Designing a minibinder against thioredoxin

The target is thioredoxin from Alphaproteobacteria: MSETCQIVCGHCGRTNRLPAERAPEAARCGVCHQALFTGHPIEVDEEGFQRHVANNEIPVLVDVWAPWCGPCRAMAPMYERAARELEPKVRLLKLNSDNTPNLSSRLNITGIPTLLLMRGGREVARHAGAMDARSIVAWTQAGLTDS

The starting binder is a 94-residue miniprotein: MSDVEKLLELIEKMEGEVIEKMKKEKKSPEEIFMEVYDKHEEELEKLHSEEAKELGIDPNQVLFAPLIGLVFDDEEYKKKFKKHLKKIKKIIKQ

The two are predicted to dock like this:
């Protein structure tokens, strides 16, 4: 039996089960037929955040940001690059803190941008402040090795 | 020329390029930042040396923080740059 992996669709939110190692770029959602991995982060609201964190069997990386935040705006293209390198082993989300104040408070977000590394529904690491793409990838990989 | 001196020259060159683009182009701060960063990323990577690490200089942070401070007029990142610049200039004097 080859190992399988539960993946939440970034378009419709439905749960899919895939071979963990095989052709993830070609994988499509069984419900909405969109690609499961596009090489881009997924923008989520609070419901989308909870769904992805709870139901993905791969690690979930979250960029907590806001449109008024200059350092967040500088990091956005770096986070895009990190997505291309980290997918399909990591799901990347963007969480606009202006639209999710209650969730941001519960996550104890005290500054932005903040990167949250989630695994198995739990936070395993966080980083405050902007990073370039290479640093995002290295930090993420280090956090996954320590867990 | 040492890798630290090369890094200082690169930072000054990139700052000049950002300032020129901000004055002359109808591009967003984000676009200007990425164009200048991408142009010089390969050279920055070559300057990430054992010498810089031993002196407590992270080329990616030294370059990334100044560009953010300049492009987005961010006071926290301007302070980070000034701190790193002082360290670099002190090292070059010796």
């Amino acid at each position: 039996m080859s190992e399988t992996c539960q993946i939440v669709c970034g378009h419709c939110g439905r749960t899919n089960r895939l071979p963990a190692e095989r052709a993830p770029e070609a994988a499509r959602c069984g419900v909405c037929h969109q690609a499961l991995f596009t090489g881009h982060p997924i923008e989520v609201d609070e419901e989308g955040f909870q769904r992805h964190v709870a139901n993905n069997e791969i690690p979930v990386l979250v960029d907590v940001w806001a449109p008024w935040c200059g350092p967040c705006r500088a990091m956005a293209p770096m986070y895009e690059r990190a997505a291309r390198e980290l997918e399909p082993k990591v799901r990347l989300l963007k969480l606009n803190s202006d639209n999710t104040p209650n969730l941001s408070s519960r996550l104890n977000i005290t500054g932005i941008p903040t990167l949250l590394l989630m695994r198995g529904g739990r936070e395993v690491a966080r980083h405050a402040g902007a990073m370039d793409a290479r640093s995002i990838v290295a930090w993420t990989q280090a956090g996954l090795t320590d867990s | 020329m040492s890798d630290v001196e090369k890094l200082l020259e690169l930072i000054e060159k990139m700052e000049g390029e950002v300032i020129e683009k901000m004055k002359k182009e109808k591009k967003s701060p984000e676009e200007i930042f990425m164009e200048v960063y991408d142009k010089h990323e390969e050279e920055l990577e070559k300057l990430h040396s054992e010498e810089a690490k031993e002196l407590g200089i992270d080329p990616n942070q030294v370059l990334f923080a100044p560009l953010i401070g300049l492009v987005f007029d961010d006071e926290e990142y301007k302070k980070k740059f000034k701190k790193h610049l002082k360290k670099i200039k002190k090292i070059i004097k010796q």

Nothing here is measured in a lab: every structure is a computed prediction, and so is the effect of every mutation.

What happens when Y77R puts arginine in place of a tyrosine in the binder's fifth helix? The design underperforms the starting binder in silico. Tyr77 rests against target Pro71 and hydrogen bonds to the backbone of target Ala130, whereas arginine only grazes Pro71 and loses the bond. Binder Glu30 also stops packing against target Arg73. A flexible, charged chain seems a poor substitute for a ring that both covers proline and positions a hydroxyl. The starting binder remains the parent, the design on which the next mutation is made.

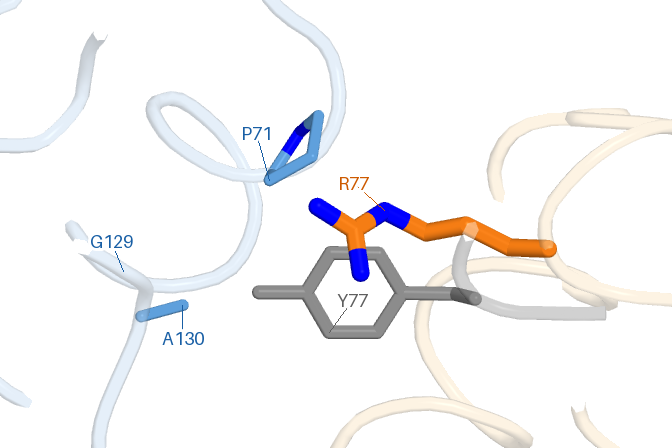
Y77R near target Pro71, Gly129 and Ala130, with the old side chain in gray, the new one in orange and target residues in blue. In every panel, a dashed line is a polar contact in that particular model; the text goes by what most predictions agree on, which may be fewer bonds.

How does Y37M, in the binder's second helix, compare? It comes out about level in the prediction, and the parent is retained. Tyr37 lies against target Met78 and Asp132 and hydrogen bonds to the latter, while methionine keeps only the Met78 contact. Elsewhere, binder Asn60 gains a hydrogen bond to Asp132, and binder Glu41 loses its salt bridge to target Arg81. The preserved nonpolar packing and the new bond may offset the losses.

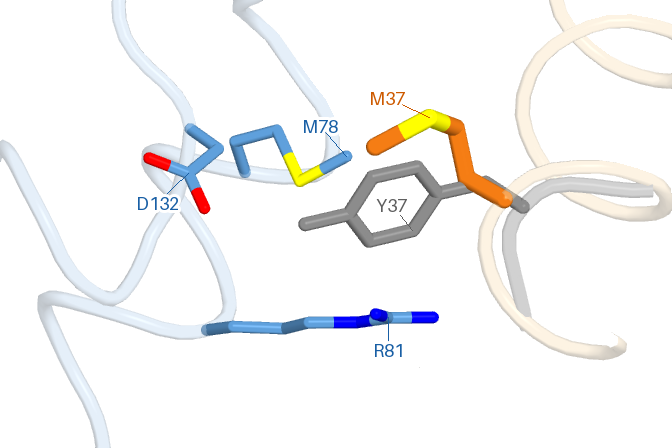
Y37M with target Met78, Arg81 and Asp132.

What about P29I, near the start of the same helix? This mutation is expected to reduce affinity and is dropped. Proline and isoleucine both just brush target Arg73, and binder Phe64 even gains contact with target Ala74, so the contacts do not explain the decline.

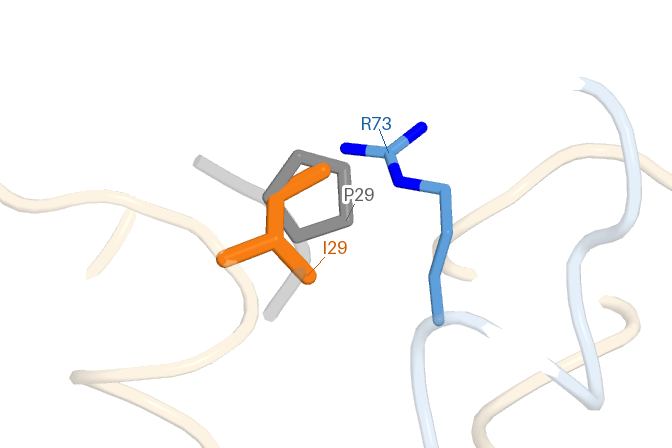
P29I beside target Arg73.

One position along, what does E30Y do? It is predicted to destabilize the complex severely. The parent's Glu30 lies against target Arg73 and forms a salt bridge with it, but with tyrosine the binder cannot be placed reliably. Trading a negative charge for a bulky neutral ring probably removes an important anchor, and Glu30 stays.

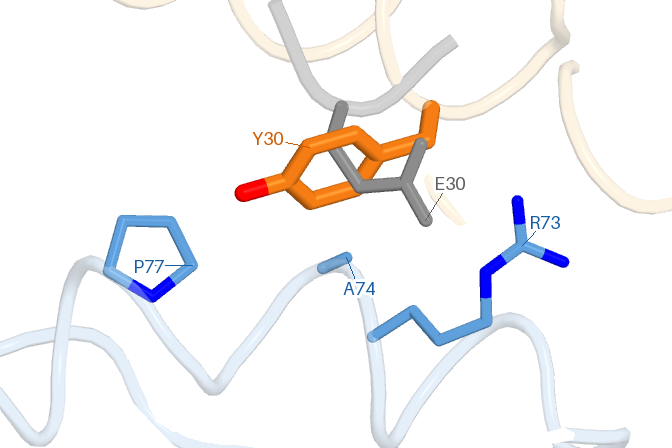
E30Y with target Arg73, Ala74 and Pro77.

How does tyrosine fare in place of the proline, as P29Y? The design comes out far behind the parent. Pro29 has only glancing contact with target Arg73, yet the variant has no dependable binding arrangement. Since isoleucine also falls behind, the compact, rigid proline may help shape the start of this helix, or larger side chains may fit poorly here.

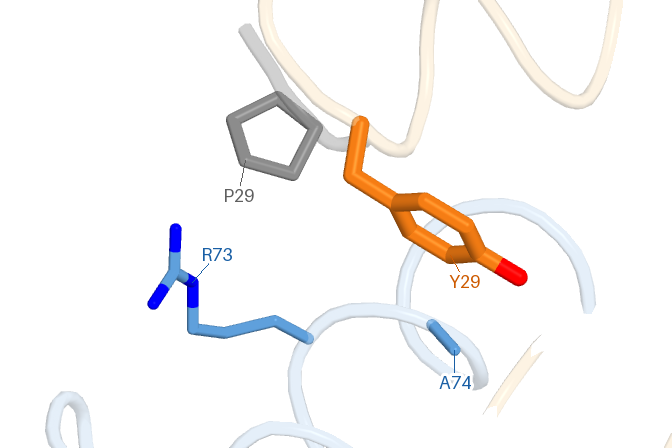
P29Y laid onto the parent's pose, near target Arg73 and Ala74.

What follows from D38F, farther along the second helix? It is expected to reduce affinity sharply and is not kept. Binder Asp38 forms a salt bridge with target Arg81, which phenylalanine cannot do, and the variant's position on the target is uncertain. As with Arg73, this arginine appears to be better served by an acid than by an aromatic ring.

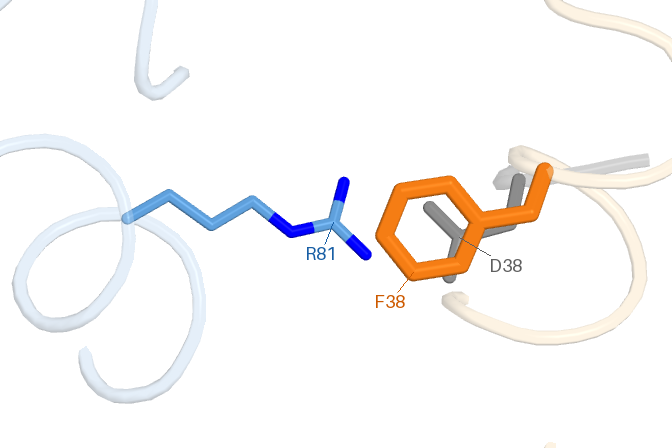
D38F overlaid on the parent's pose, beside target Arg81.

What if L44A trims a leucine in that helix to alanine? The design outperforms in silico and becomes the new parent. Neither side chain makes lasting contact with the target, so direct contacts offer no explanation. The smaller residue might let the binder's helices settle differently, but that is conjecture.

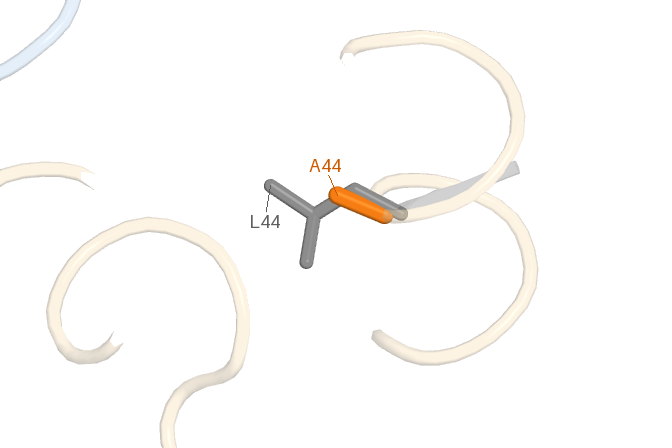
L44A, with no target residue close enough to be drawn.

With Ala44 in place, what is the effect of F64Y in the fourth helix? It comes out behind in the prediction, so phenylalanine stays. Binder Phe64 nestles among target Ala74, Met78, Ala130, Met131 and Asp132. Tyrosine loses Ala74 but keeps the rest and adds a hydrogen bond to the Met131 backbone, while binder Phe33 gains contact with Met78. A new bond need not be a net gain: stripping water from a hydroxyl in this largely nonpolar site may cost more than the bond returns.

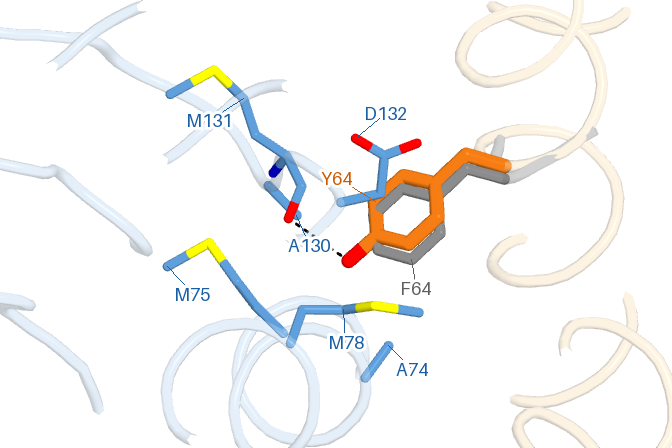
F64Y among target Ala74, Met75, Met78, Ala130, Met131 and Asp132.

A turn farther along, how does I68P fare? It underperforms badly in silico and is discarded. Binder Ile68 covers target Pro71 and Ala74, whereas the proline variant yields no trustworthy model of the complex. Proline lacks the backbone hydrogen that helical bonding needs, so it probably distorts the fourth helix as well as removing isoleucine's nonpolar packing.

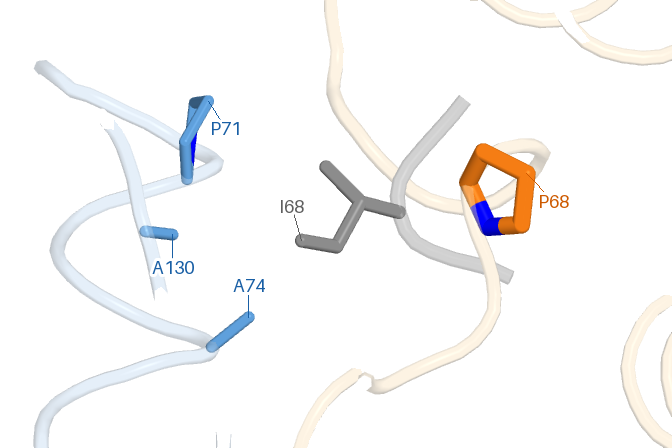
I68P laid onto the parent's pose, with target Pro71, Ala74 and Ala130.

Back in the second helix, what does E30D bring? It is predicted to stabilize the complex and joins L44A in the parent. Aspartate keeps both the packing and the salt bridge with target Arg73. Elsewhere, binder Glu45 stops packing against target Arg134, and binder Phe72 against Arg73, so the contacts alone do not account for the gain. Read alongside E30Y, the result suggests that the charge matters and that a shorter, less flexible acid may present it better.

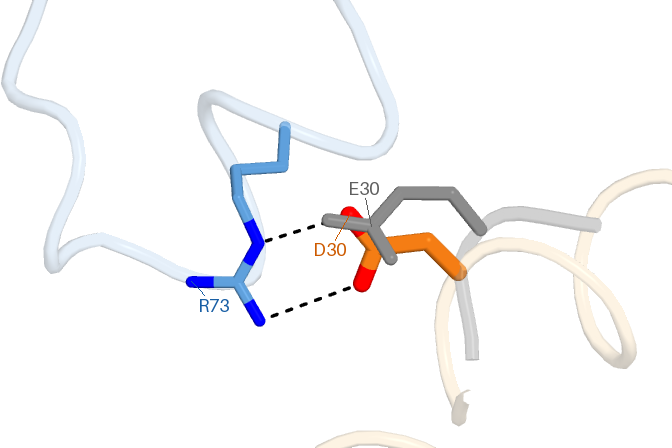
E30D beside target Arg73.

What happens when Y77G puts glycine in the fifth helix? The design falls far behind its parent in the prediction. Tyr77 packs against target Pro71 and Ala130 and bonds to the Ala130 backbone, and glycine maintains none of this. Binder Phe64 and Ile68 also lose touch with target Ala74. Binder His48 and Gln61 gain hydrogen bonds to target Arg134 and Ser135, respectively, and binder Phe72 reaches Pro71, but these do not compensate. As Y77R also suggests, the tyrosine seems to help seat the binder, and it stays.

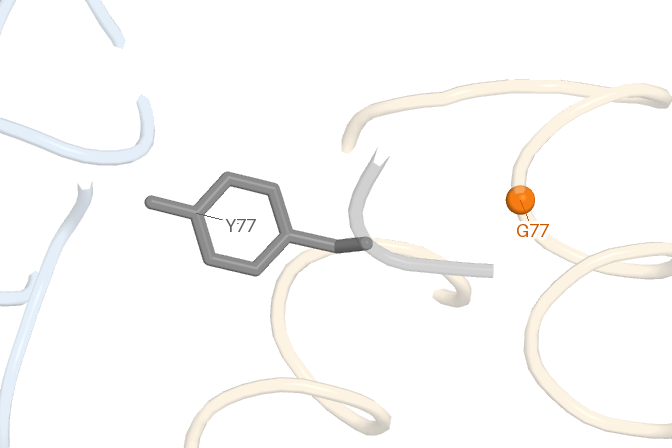
Y77G with the parent laid onto the new pose and no target residue near enough to be drawn.

How does the fourth helix take to glutamate, in F64E? The mutation is expected to reduce affinity greatly and is set aside. The parent's Phe64 spans the target patch around Ala74, Met78 and Met131, while the variant finds no reliable placement. Burying a charge among those nonpolar side chains is likely to be costly.

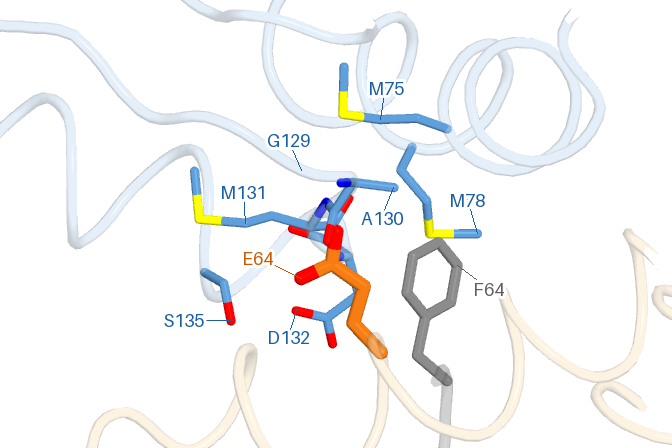
F64E overlaid on the parent's pose, near target Met75, Met78, Ala130, Met131 and Asp132.

And the shorter acid, F64D? It too is predicted to destabilize the complex severely, leaving the parent unchanged. The broad packing of Phe64 again gives way to an uncertain arrangement. Shortening the acid offers no rescue, which points to the charge and the missing ring as the likely problems.

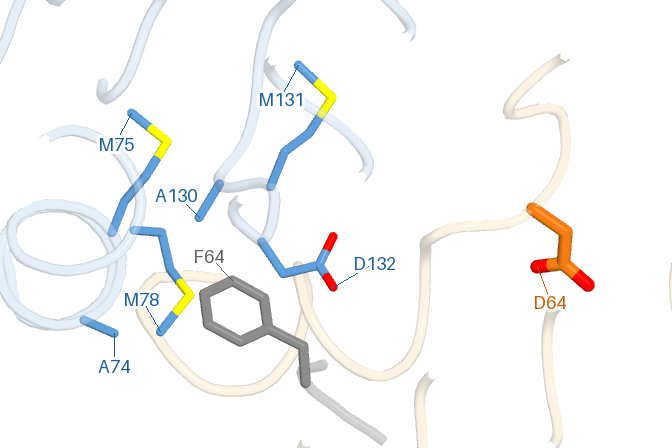
F64D laid onto the parent's pose, among target Ala74, Met75, Met78, Ala130, Met131 and Asp132.

What does adding a hydroxyl do in F72Y, also in the fourth helix? The design comes out ahead in the prediction and becomes the parent. Binder Phe72 touches only target Gly70, while tyrosine lies against both Gly70 and Ala74. No new hydrogen bond appears, so the wider packing is a plausible cause. The same substitution falls behind at binder position 64, perhaps because that site is more enclosed.

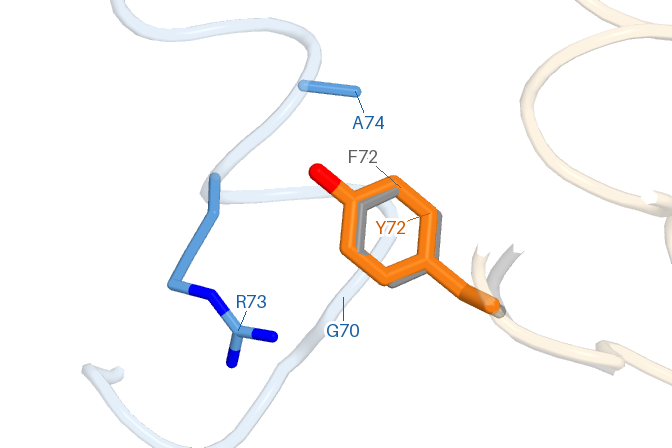
F72Y with target Gly70, Arg73 and Ala74.

What about a positive charge, with F64R? The design underperforms by a wide margin in silico and is not kept. In this parent, Phe64 contacts target Met75 as well as its earlier partners, but the arginine variant cannot be positioned with confidence. Although target Asp132 is nearby as a possible partner, every replacement tried here suggests that the site prefers a nonpolar ring.

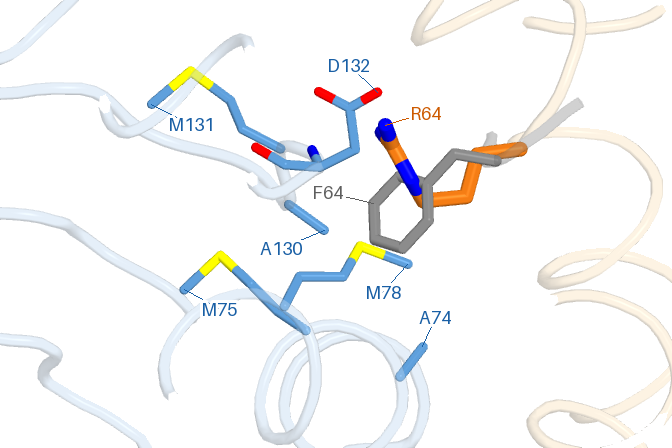
F64R among target Ala74, Met75, Met78, Ala130, Met131 and Asp132.

The best design overall carries E30D, L44A and F72Y. It comes out far ahead of the starting binder in the prediction, and its interface is modelled with confidence.

Its sequence is: MSDVEKLLELIEKMEGEVIEKMKKEKKSPDEIFMEVYDKHEEEAEKLHSEEAKELGIDPNQVLFAPLIGLVYDDEEYKKKFKKHLKKIKKIIKQ

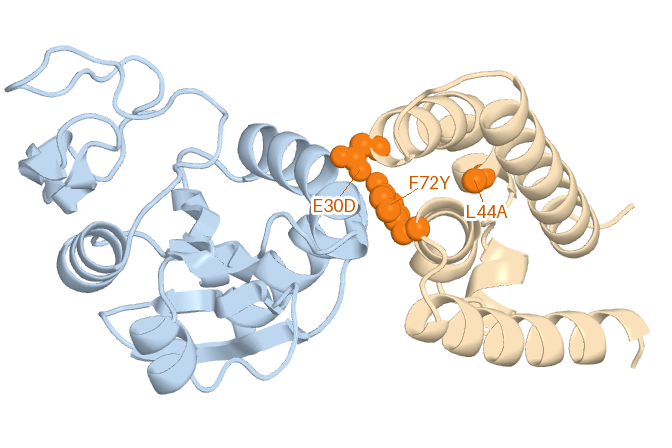
The whole final complex, with the target in pale blue, the binder in pale orange and the side chains changed by E30D, L44A and F72Y as orange spheres.

Against this thioredoxin, the predictions favor a nonpolar center flanked by acids. At the center, binder position 64 does best with phenylalanine, against target Ala74, Met75, Met78 and the loop from Ala130 to Asp132. Binder Ile68 covers target Pro71 and Ala74, with further packing nearby from binder Phe33 and Met34, which are untested. Tyrosine is favored at binder position 72, over target Gly70 and Ala74, and at 77, where it meets target Pro71 and bonds to the Ala130 backbone. Binder position 37 accepts tyrosine or methionine against target Met78.

Around that center, the predictions favor aspartate at binder positions 30 and 38, facing target Arg73 and Arg81, while the untested binder Glu41 and Glu45 pair with target Arg81 and Arg134. They also favor proline at binder position 29 and alanine at 44, despite little or no target contact. They weigh against a charge or hydroxyl at 64, aromatic rings in place of the acids at 30 and 38, bulkier residues at 29, proline at 68, and giving up the tyrosine at 77.